Minibinder design against bacterial cytochrome c

Target, bacterial cytochrome c: MKNFGTGRRLAMGWAVFALTGGLLAGCDSSSSDSQNQQTQTTVGPEDQERIQKGLAISPVTLDFTGLDRNLVGLGSYIVNAQGGCSDCHTSPQFAAGGDPFQGQPEQTNTANFLAGGRSFGGGIVSRNITPDAQGLPMGLTYEAFLAVIRTGKKPDGSLLQVMPWPVFSKMRDADLRAVYEYLKAIPPAQPGSPPTPPPPTPPPYP

Starting binder: MKYDYKSLSDEEFDELYDEALDYLEENGIDPDDNVALVKGLFEFFMEHAEELNDEIAKFYVRLMLRIYDRRQEERQ

Structure prediction before any mutation:
Amino acid sequence: MKNFGTGRRLAMGWAVFALTGGLLAGCDSSSSDSQNQQTQTTVGPEDQERIQKGLAISPVTLDFTGLDRNLVGLGSYIVNAQGGCSDCHTSPQFAAGGDPFQGQPEQTNTANFLAGGRSFGGGIVSRNITPDAQGLPMGLTYEAFLAVIRTGKKPDGSLLQVMPWPVFSKMRDADLRAVYEYLKAIPPAQPGSPPTPPPPTPPPYP
Amino acid sequence: MKYDYKSLSDEEFDELYDEALDYLEENGIDPDDNVALVKGLFEFFMEHAEELNDEIAKFYVRLMLRIYDRRQEERQ
Repeated sequence: MKNFGTGRRLAMGWAVFALTGGLLAGCDSSSSDSQNQQTQTTVGPEDQERIQKGLAISPVTLDFTGLDRNLVGLGSYIVNAQGGCSDCHTSPQFAAGGDPFQGQPEQTNTANFLAGGRSFGGGIVSRNITPDAQGLPMGLTYEAFLAVIRTGKKPDGSLLQVMPWPVFSKMRDADLRAVYEYLKAIPPAQPGSPPTPPPPTPPPYP
Repeated sequence: MKYDYKSLSDEEFDELYDEALDYLEENGIDPDDNVALVKGLFEFFMEHAEELNDEIAKFYVRLMLRIYDRRQEERQ
């Protein structure tokens, strides 16, 4: 049985470097690629569109200080258009008059955005995922955040029981980084007070 | 999947609600235990989703919460 491990250490650079001299002529030829115009304008458009939509749809003002705007924008798209984080981590879920399931135009509760406080019974309450006093979402470093999403294990070793971490654990590392960077950019917030609920069909009061 | 999660009619939601409760009963999950209800609804969507990705997870979470909230109202 022969070992072929030496092939990985062969640098292709000398052959590629010699061939790059021929590519100079190819550069002029490729600029005349009239038959493929449409395909060249579509290289990498999906993430760019998601970033732009993400920046536009954030319900709260973002602080980009020290952050990558593209990651924050992608994170906003994931959080606000895809992941549904606000549906469980914002309490109340919608602003008054903003519940789309009642046929109303959707309005996020921006005052308590992602600050947690939704009760699921059994002592389980959604966590505040906004930045702490040190600017860390949930008080977690990215590594700790990633470990929670990937495994469902909180820093104290207990398992998340309601948060659907098995679904989110399948996300790419780049997307989870973008989510974390978005969470760094949102303002710190507190849970909504747990007031006596309004009547089931309250009159229009705002 | 059977429904367009982004635009369920009221009738489609009523059908989905009944299917979810039937799933819980078939699996011995008590819908009046709130923790078991949420976990059981998560399992229901994992079993019935053809595709689980970051693009549609929001709609599953929203449907789970609608079903949960409706069950709380019915227990009143």

All structures, and all judgments of whether binding rose, fell or held, were computed rather than measured.

1. The first design combined F42S in helix 2, L52Y in a loop, and R62H and L65I in helix 3. The starting binder had no reliable placement on the target, so the original contacts were unknown. The prediction for this set: binding was down. The variant could not be placed either, leaving the loss unexplained.

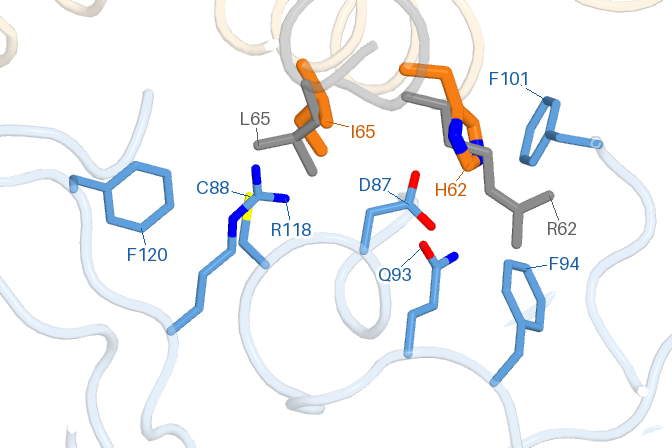
L65I and R62H near target Asp87, Phe94 and Phe120, with old side chains gray, new ones orange and target residues blue. The close-ups each come from a single predicted structure, whose polar contacts are dashed; the text counts only contacts that most of the models share.

2. M46N in helix 2 came with K58R, V61I and D69E in helix 3, again at positions without known contacts. Carrying these, the binder was predicted to bind worse than the starting sequence, which remained the working design. No dependable structure emerged to suggest why.

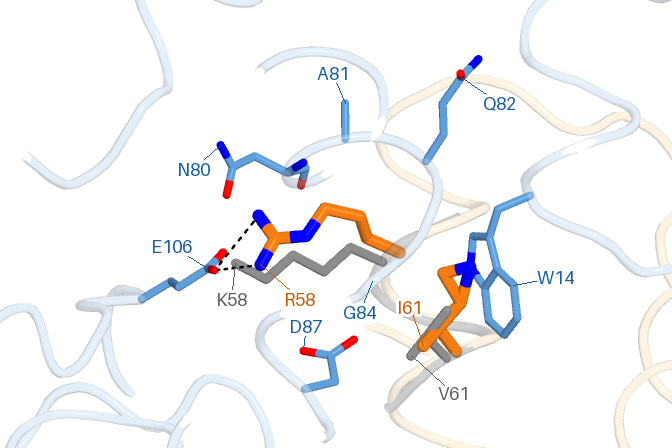
K58R and V61I near target Asn80, Gln82 and Asp87, with the old binder laid onto the new pose.

3. A57P replaced the alanine at the start of helix 3, whose contacts were likewise unknown. Relative to the working design, predicted binding improved, and the substitution was kept. The binder now had a defined pose, with Pro57 grazing target Gln82. So light a contact explained little; proline may instead have helped by restricting the backbone where the helix begins.

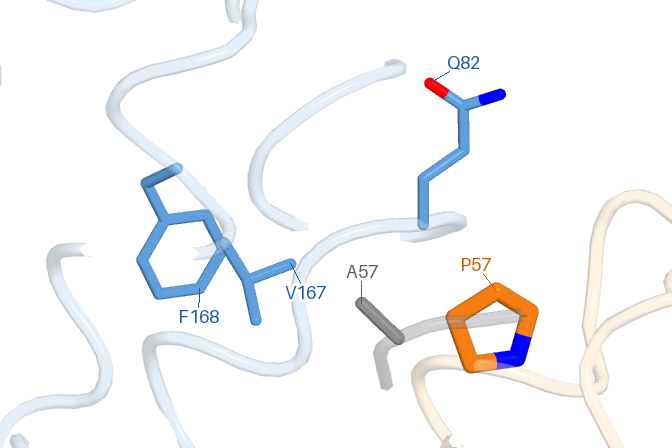
A57P with target Gln82, Val167 and Phe168.

4. E55D in the loop before helix 3 was combined with V61H and L65K within that helix. Glu55 had brushed target Ala81, Val61 had lightly met target Gly83, Gly84, Asp87 and Cys88, and Leu65 had rested against target Asp87, Cys88, Arg118 and Phe120. The computed call: binding was sharply down. The pose became uncertain, possibly because polar groups had replaced two nonpolar side chains facing the target.

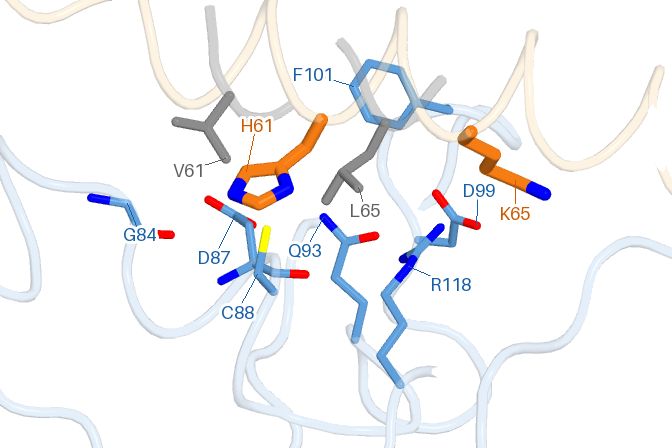
V61H and L65K laid onto the earlier pose, near target Asp87, Cys88 and Arg118.

5. This design carried D54N, K58L, D69T and E73F. Loop residue Asp54 had hydrogen-bonded to target Tyr77. Along helix 3, Lys58 had hydrogen-bonded to the backbone of target Asn80, Asp69 had formed a salt bridge with target Arg118, and Glu73 had touched target Pro198. The binder was expected to bind far worse than the working design. It lost its defined placement, plausibly through removal of polar pairings, though no substitution could be singled out.

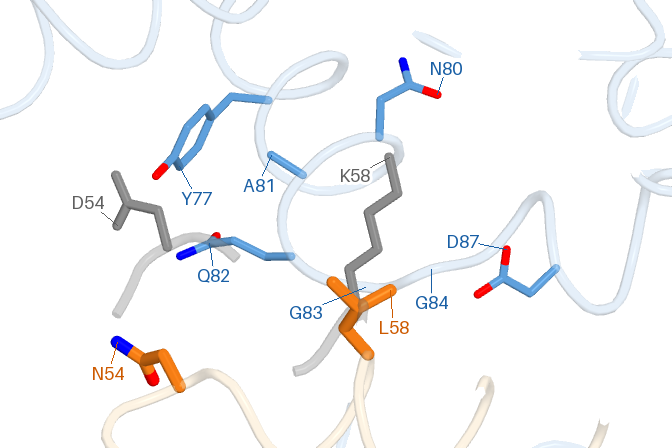
K58L and D54N with target Tyr77, Asn80 and Gln82.

6. R62H alone changed a helix 3 arginine that had formed salt bridges with target Asp87 and Glu106 and lain against target Phe94 and Phe101. Compared with the working design, modelled binding was impaired. No reliable pose remained. Histidine, shorter and mostly neutral, probably could not engage both carboxylates.

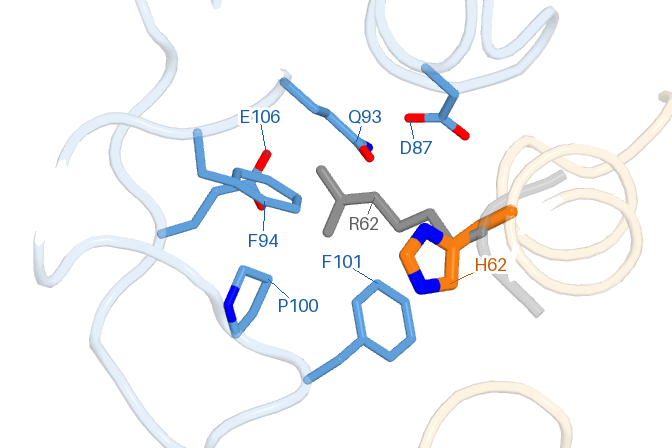
R62H with target Asp87, Phe94, Phe101 and Glu106.

7. N34Y and V35I in helix 2 accompanied D54L. Asn34 had skimmed target Phe120 and Gly121, Val35 had leaned on target Ile124, and Asp54 had bonded to target Tyr77. The prediction here: binding was down. The variant could not be positioned with confidence, so the cause stayed unclear.

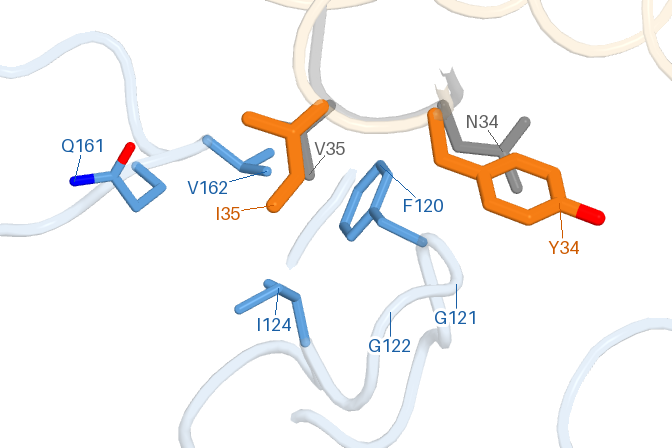
V35I and N34Y with target Phe120, Gly121 and Ile124.

8. F42L, D54N, L65F and E73D were made together. Phe42 had contacted target Pro164, Asp54 target Tyr77, Leu65 the target patch around Cys88 and Phe120, and Glu73 target Pro198. With these, the binder was predicted to bind much worse than the working design. Its placement was unresolved. An aromatic ring may have fitted poorly in the leucine's site, but the other substitutions could also have contributed.

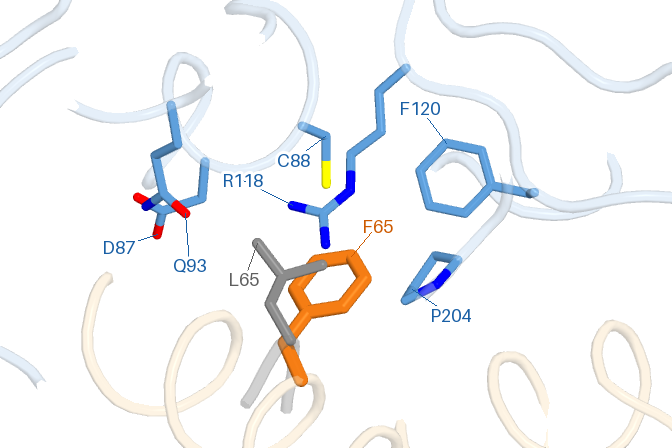
L65F with target Asp87, Cys88, Arg118 and Phe120.

9. V38I, K39Q and M46I in helix 2 were combined with D54L. Val38 had sat against target Phe120 and Val162, Lys39 against target Gln161, and Met46 just within reach of target Val167, while Asp54 had bonded to target Tyr77. Computed binding improved over the working design, and all four were carried forward. In a shifted pose, Gln39 met target Trp14 and hydrogen-bonded to the backbone of target Gln161. Both isoleucines kept their predecessors' partners, and Leu54 had no persistent contact. The glutamine amide was a plausible but untested source of the gain, and the Tyr77 bond appeared dispensable.

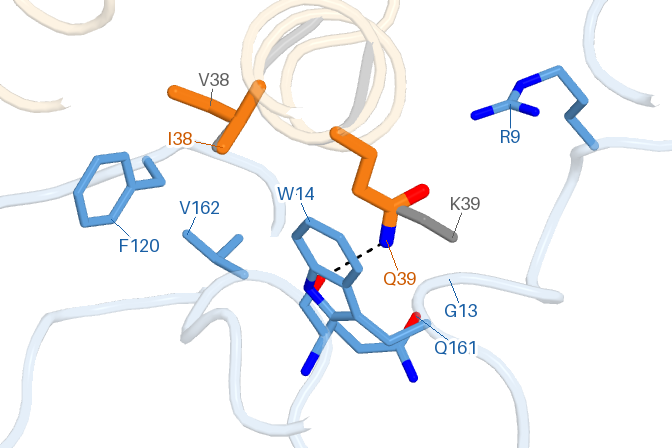
K39Q and V38I near target Trp14, Phe120 and Gln161, with the old binder laid onto the new pose.

10. E43I in helix 2, I56L in the loop and L65H came next. Glu43 had no lasting partner, Ile56 had grazed target Ala81 and Gln82, and Leu65 had still contacted target Asp87, Cys88, Arg118 and Phe120. The modelled verdict: binding was steeply down. No trustworthy pose was found. Losing the leucine was a likely contributor, though this design did not isolate it.

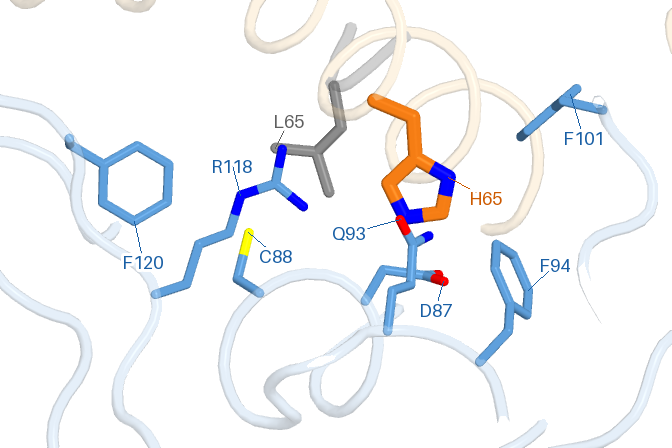
L65H laid onto the earlier pose, near target Cys88, Arg118 and Phe120.

11. L65K alone replaced that leucine against the same target patch. Carrying it, the binder was expected to bind far worse than the working design. The pose was again undefined. Charge near target Arg118 may have hurt, but designs with isoleucine, phenylalanine or histidine here had also lost, alongside other substitutions, suggesting a preference for leucine's shape as well as its nonpolar character.

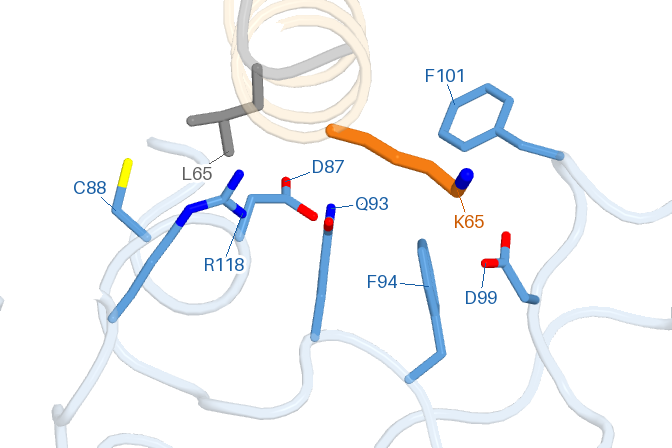
L65K laid onto the earlier pose, near target Asp87, Cys88 and Arg118.

12. R62Y removed the arginine that had bridged target Asp87 and Glu106 beside target Phe94 and Phe101. Against the working design, predicted binding was severely impaired. The binder had no settled position. As with histidine, a ring apparently could not replace a long, positively charged side chain, despite the aromatic neighbors.

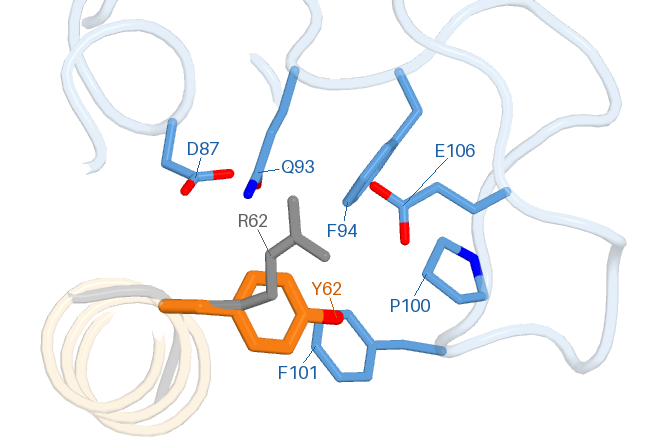
R62Y laid onto the earlier pose, near target Asp87, Phe94, Phe101 and Glu106.

13. F45L in helix 2 and N53P in the loop joined V61I. Neither Phe45 nor Asn53 had steadily touched the target, and Val61 had brushed target Gly83, Gly84, Asp87 and Cys88. The computed call: binding was strongly up, and this became the working design. The pose shifted, and Ile61 added light contacts with target Pro164 and Phe168. Binder Pro57 settled against target Val167 and Phe168, and binder Asn34 hydrogen-bonded to the backbone of target Phe120. Fuller packing and a stiffer loop may have cooperated. V61I could not take sole credit, having never been tested alone and having also appeared in design 2.

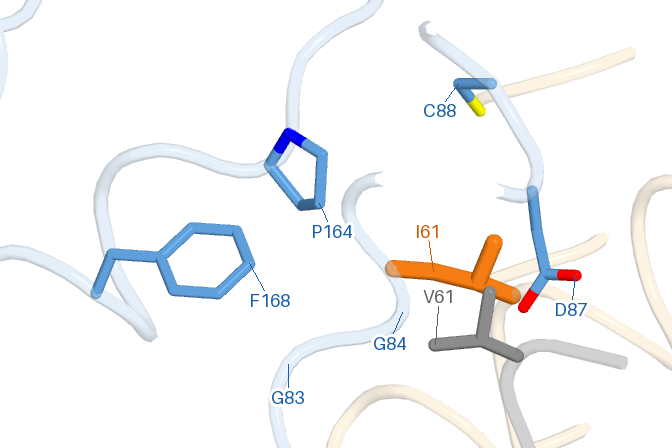
V61I with target Gly83, Gly84, Pro164 and Phe168.

14. N27F in helix 1 was combined with Q39V and E43R. Asn27 had lightly touched target Phe4, and Glu43 target Met12, while Gln39 had contacted target Trp14 and bonded to the backbone of target Gln161. The binder was predicted to bind much worse than the working design. Val39 contacted only Gln161, and Phe27 and Arg43 found no stable partners. The pose moved, and binder Asn34 lost its hydrogen bond, although binder Lys58 gained a salt bridge with target Asp87. Valine's lack of a hydrogen-bonding side chain may have contributed.

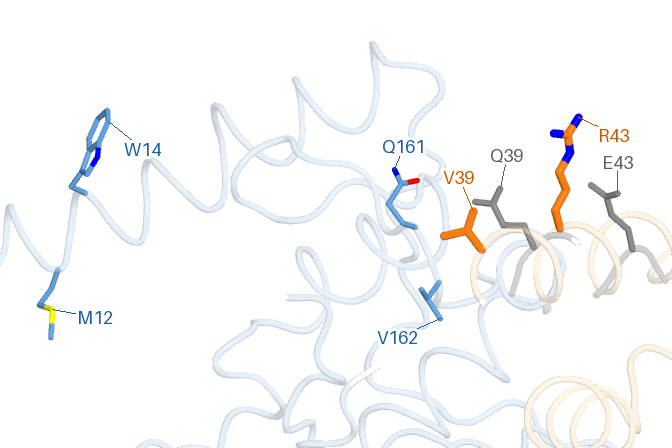
Q39V and E43R with target Met12, Trp14 and Gln161.

15. Y60H changed a helix 3 tyrosine with no sustained target contact. Relative to the working design, modelled binding improved, and the substitution was kept. His60 also stayed clear of the target, while binder Ile46 gained contact with target Val16. The effect was presumably indirect, since contacts at position 60 did not explain it.

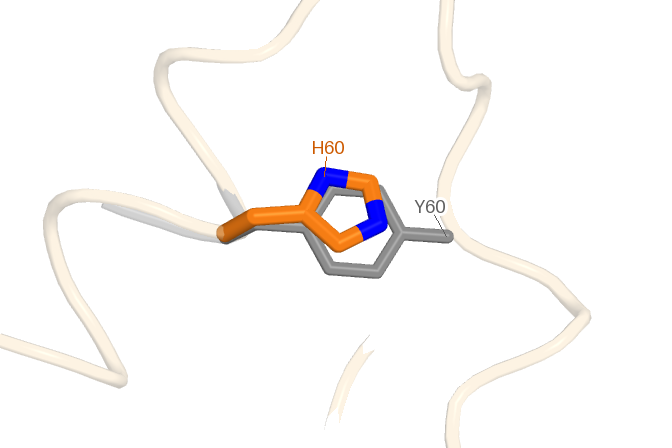
Y60H, with no target residue close enough to be drawn.

16. P57S replaced the proline that had nestled against target Gly83, Val167 and Phe168. The prediction: binding was sharply down. Ser57 only grazed target Gln82. In the shifted pose, binder Ile56 reached target Pro164 and Val167, but binder Ile29, Phe42 and Glu43 lost contact with target Arg9, Phe17 and Val16, respectively. Since proline outperformed both alanine and serine, its rigid, nonpolar ring probably helped orient the binder.

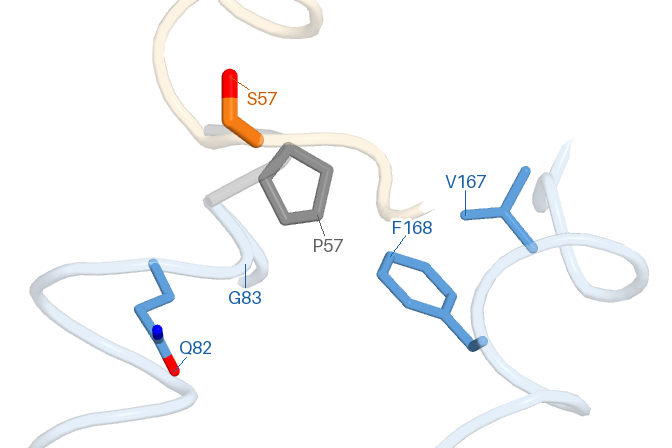
P57S with target Gln82, Gly83, Val167 and Phe168.

17. E47N in helix 2 came with E55I and R62E. Glu47 had no regular partner, Glu55 had brushed target Gln82, and Arg62 had paired with target Asp87 and Glu106 beside Phe94. Carrying these, the binder was expected to bind far worse than the working design. Ile55 contacted target Gln82, Phe168 and Met171, but Glu62 sat near both target carboxylates, and helix 2 lost contacts with target Trp14, Val16 and Phe17 as the pose moved. Trading salt bridges for repulsion was the likeliest cause, consistent with the other replacements of Arg62, though not isolated here.

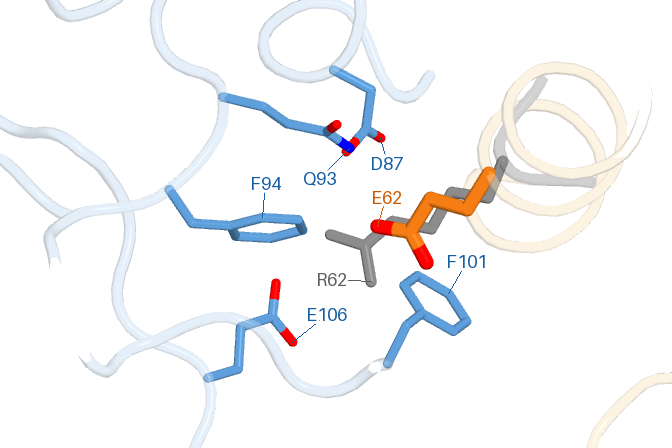
R62E with target Asp87, Phe101 and Glu106.

Design 15 was the best overall, with a confidently modelled interface and far better predicted binding than the start. It carried V38I, K39Q, F45L, M46I, N53P, D54L, A57P, Y60H and V61I.

Final binder: MKYDYKSLSDEEFDELYDEALDYLEENGIDPDDNVALIQGLFEFLIEHAEELPLEIPKFHIRLMLRIYDRRQEERQ

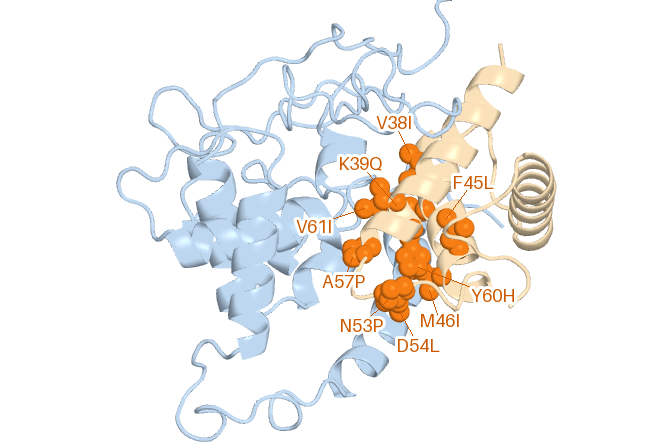
The final complex, with the target pale blue, the binder pale orange and side chains that differ from the start as orange spheres.

Single substitutions gave the clearest guidance, all in helix 3. The predictions favored proline at binder position 57 against target Val167 and Phe168, arginine at 62 to pair with target Asp87 and Glu106, and leucine at 65 beside target Cys88 and Phe120. They also preferred histidine to tyrosine at 60, away from the target.

Other support came from grouped substitutions and the final model. These favored nonpolar binder side chains at 38 against target Phe120 and Val162, at 42 and 46 against target Trp14, Val16 and Phe17, and at 61 over target Gly84. Binder Asn34, Gln39, Lys58 and Tyr68 supplied hydrogen bonds to the target backbone, and binder Asp69 paired with target Arg118. The predictions argued against alanine or serine at 57, rings or negative charge at 62, and lysine, or probably any of the other replacements tried, at 65.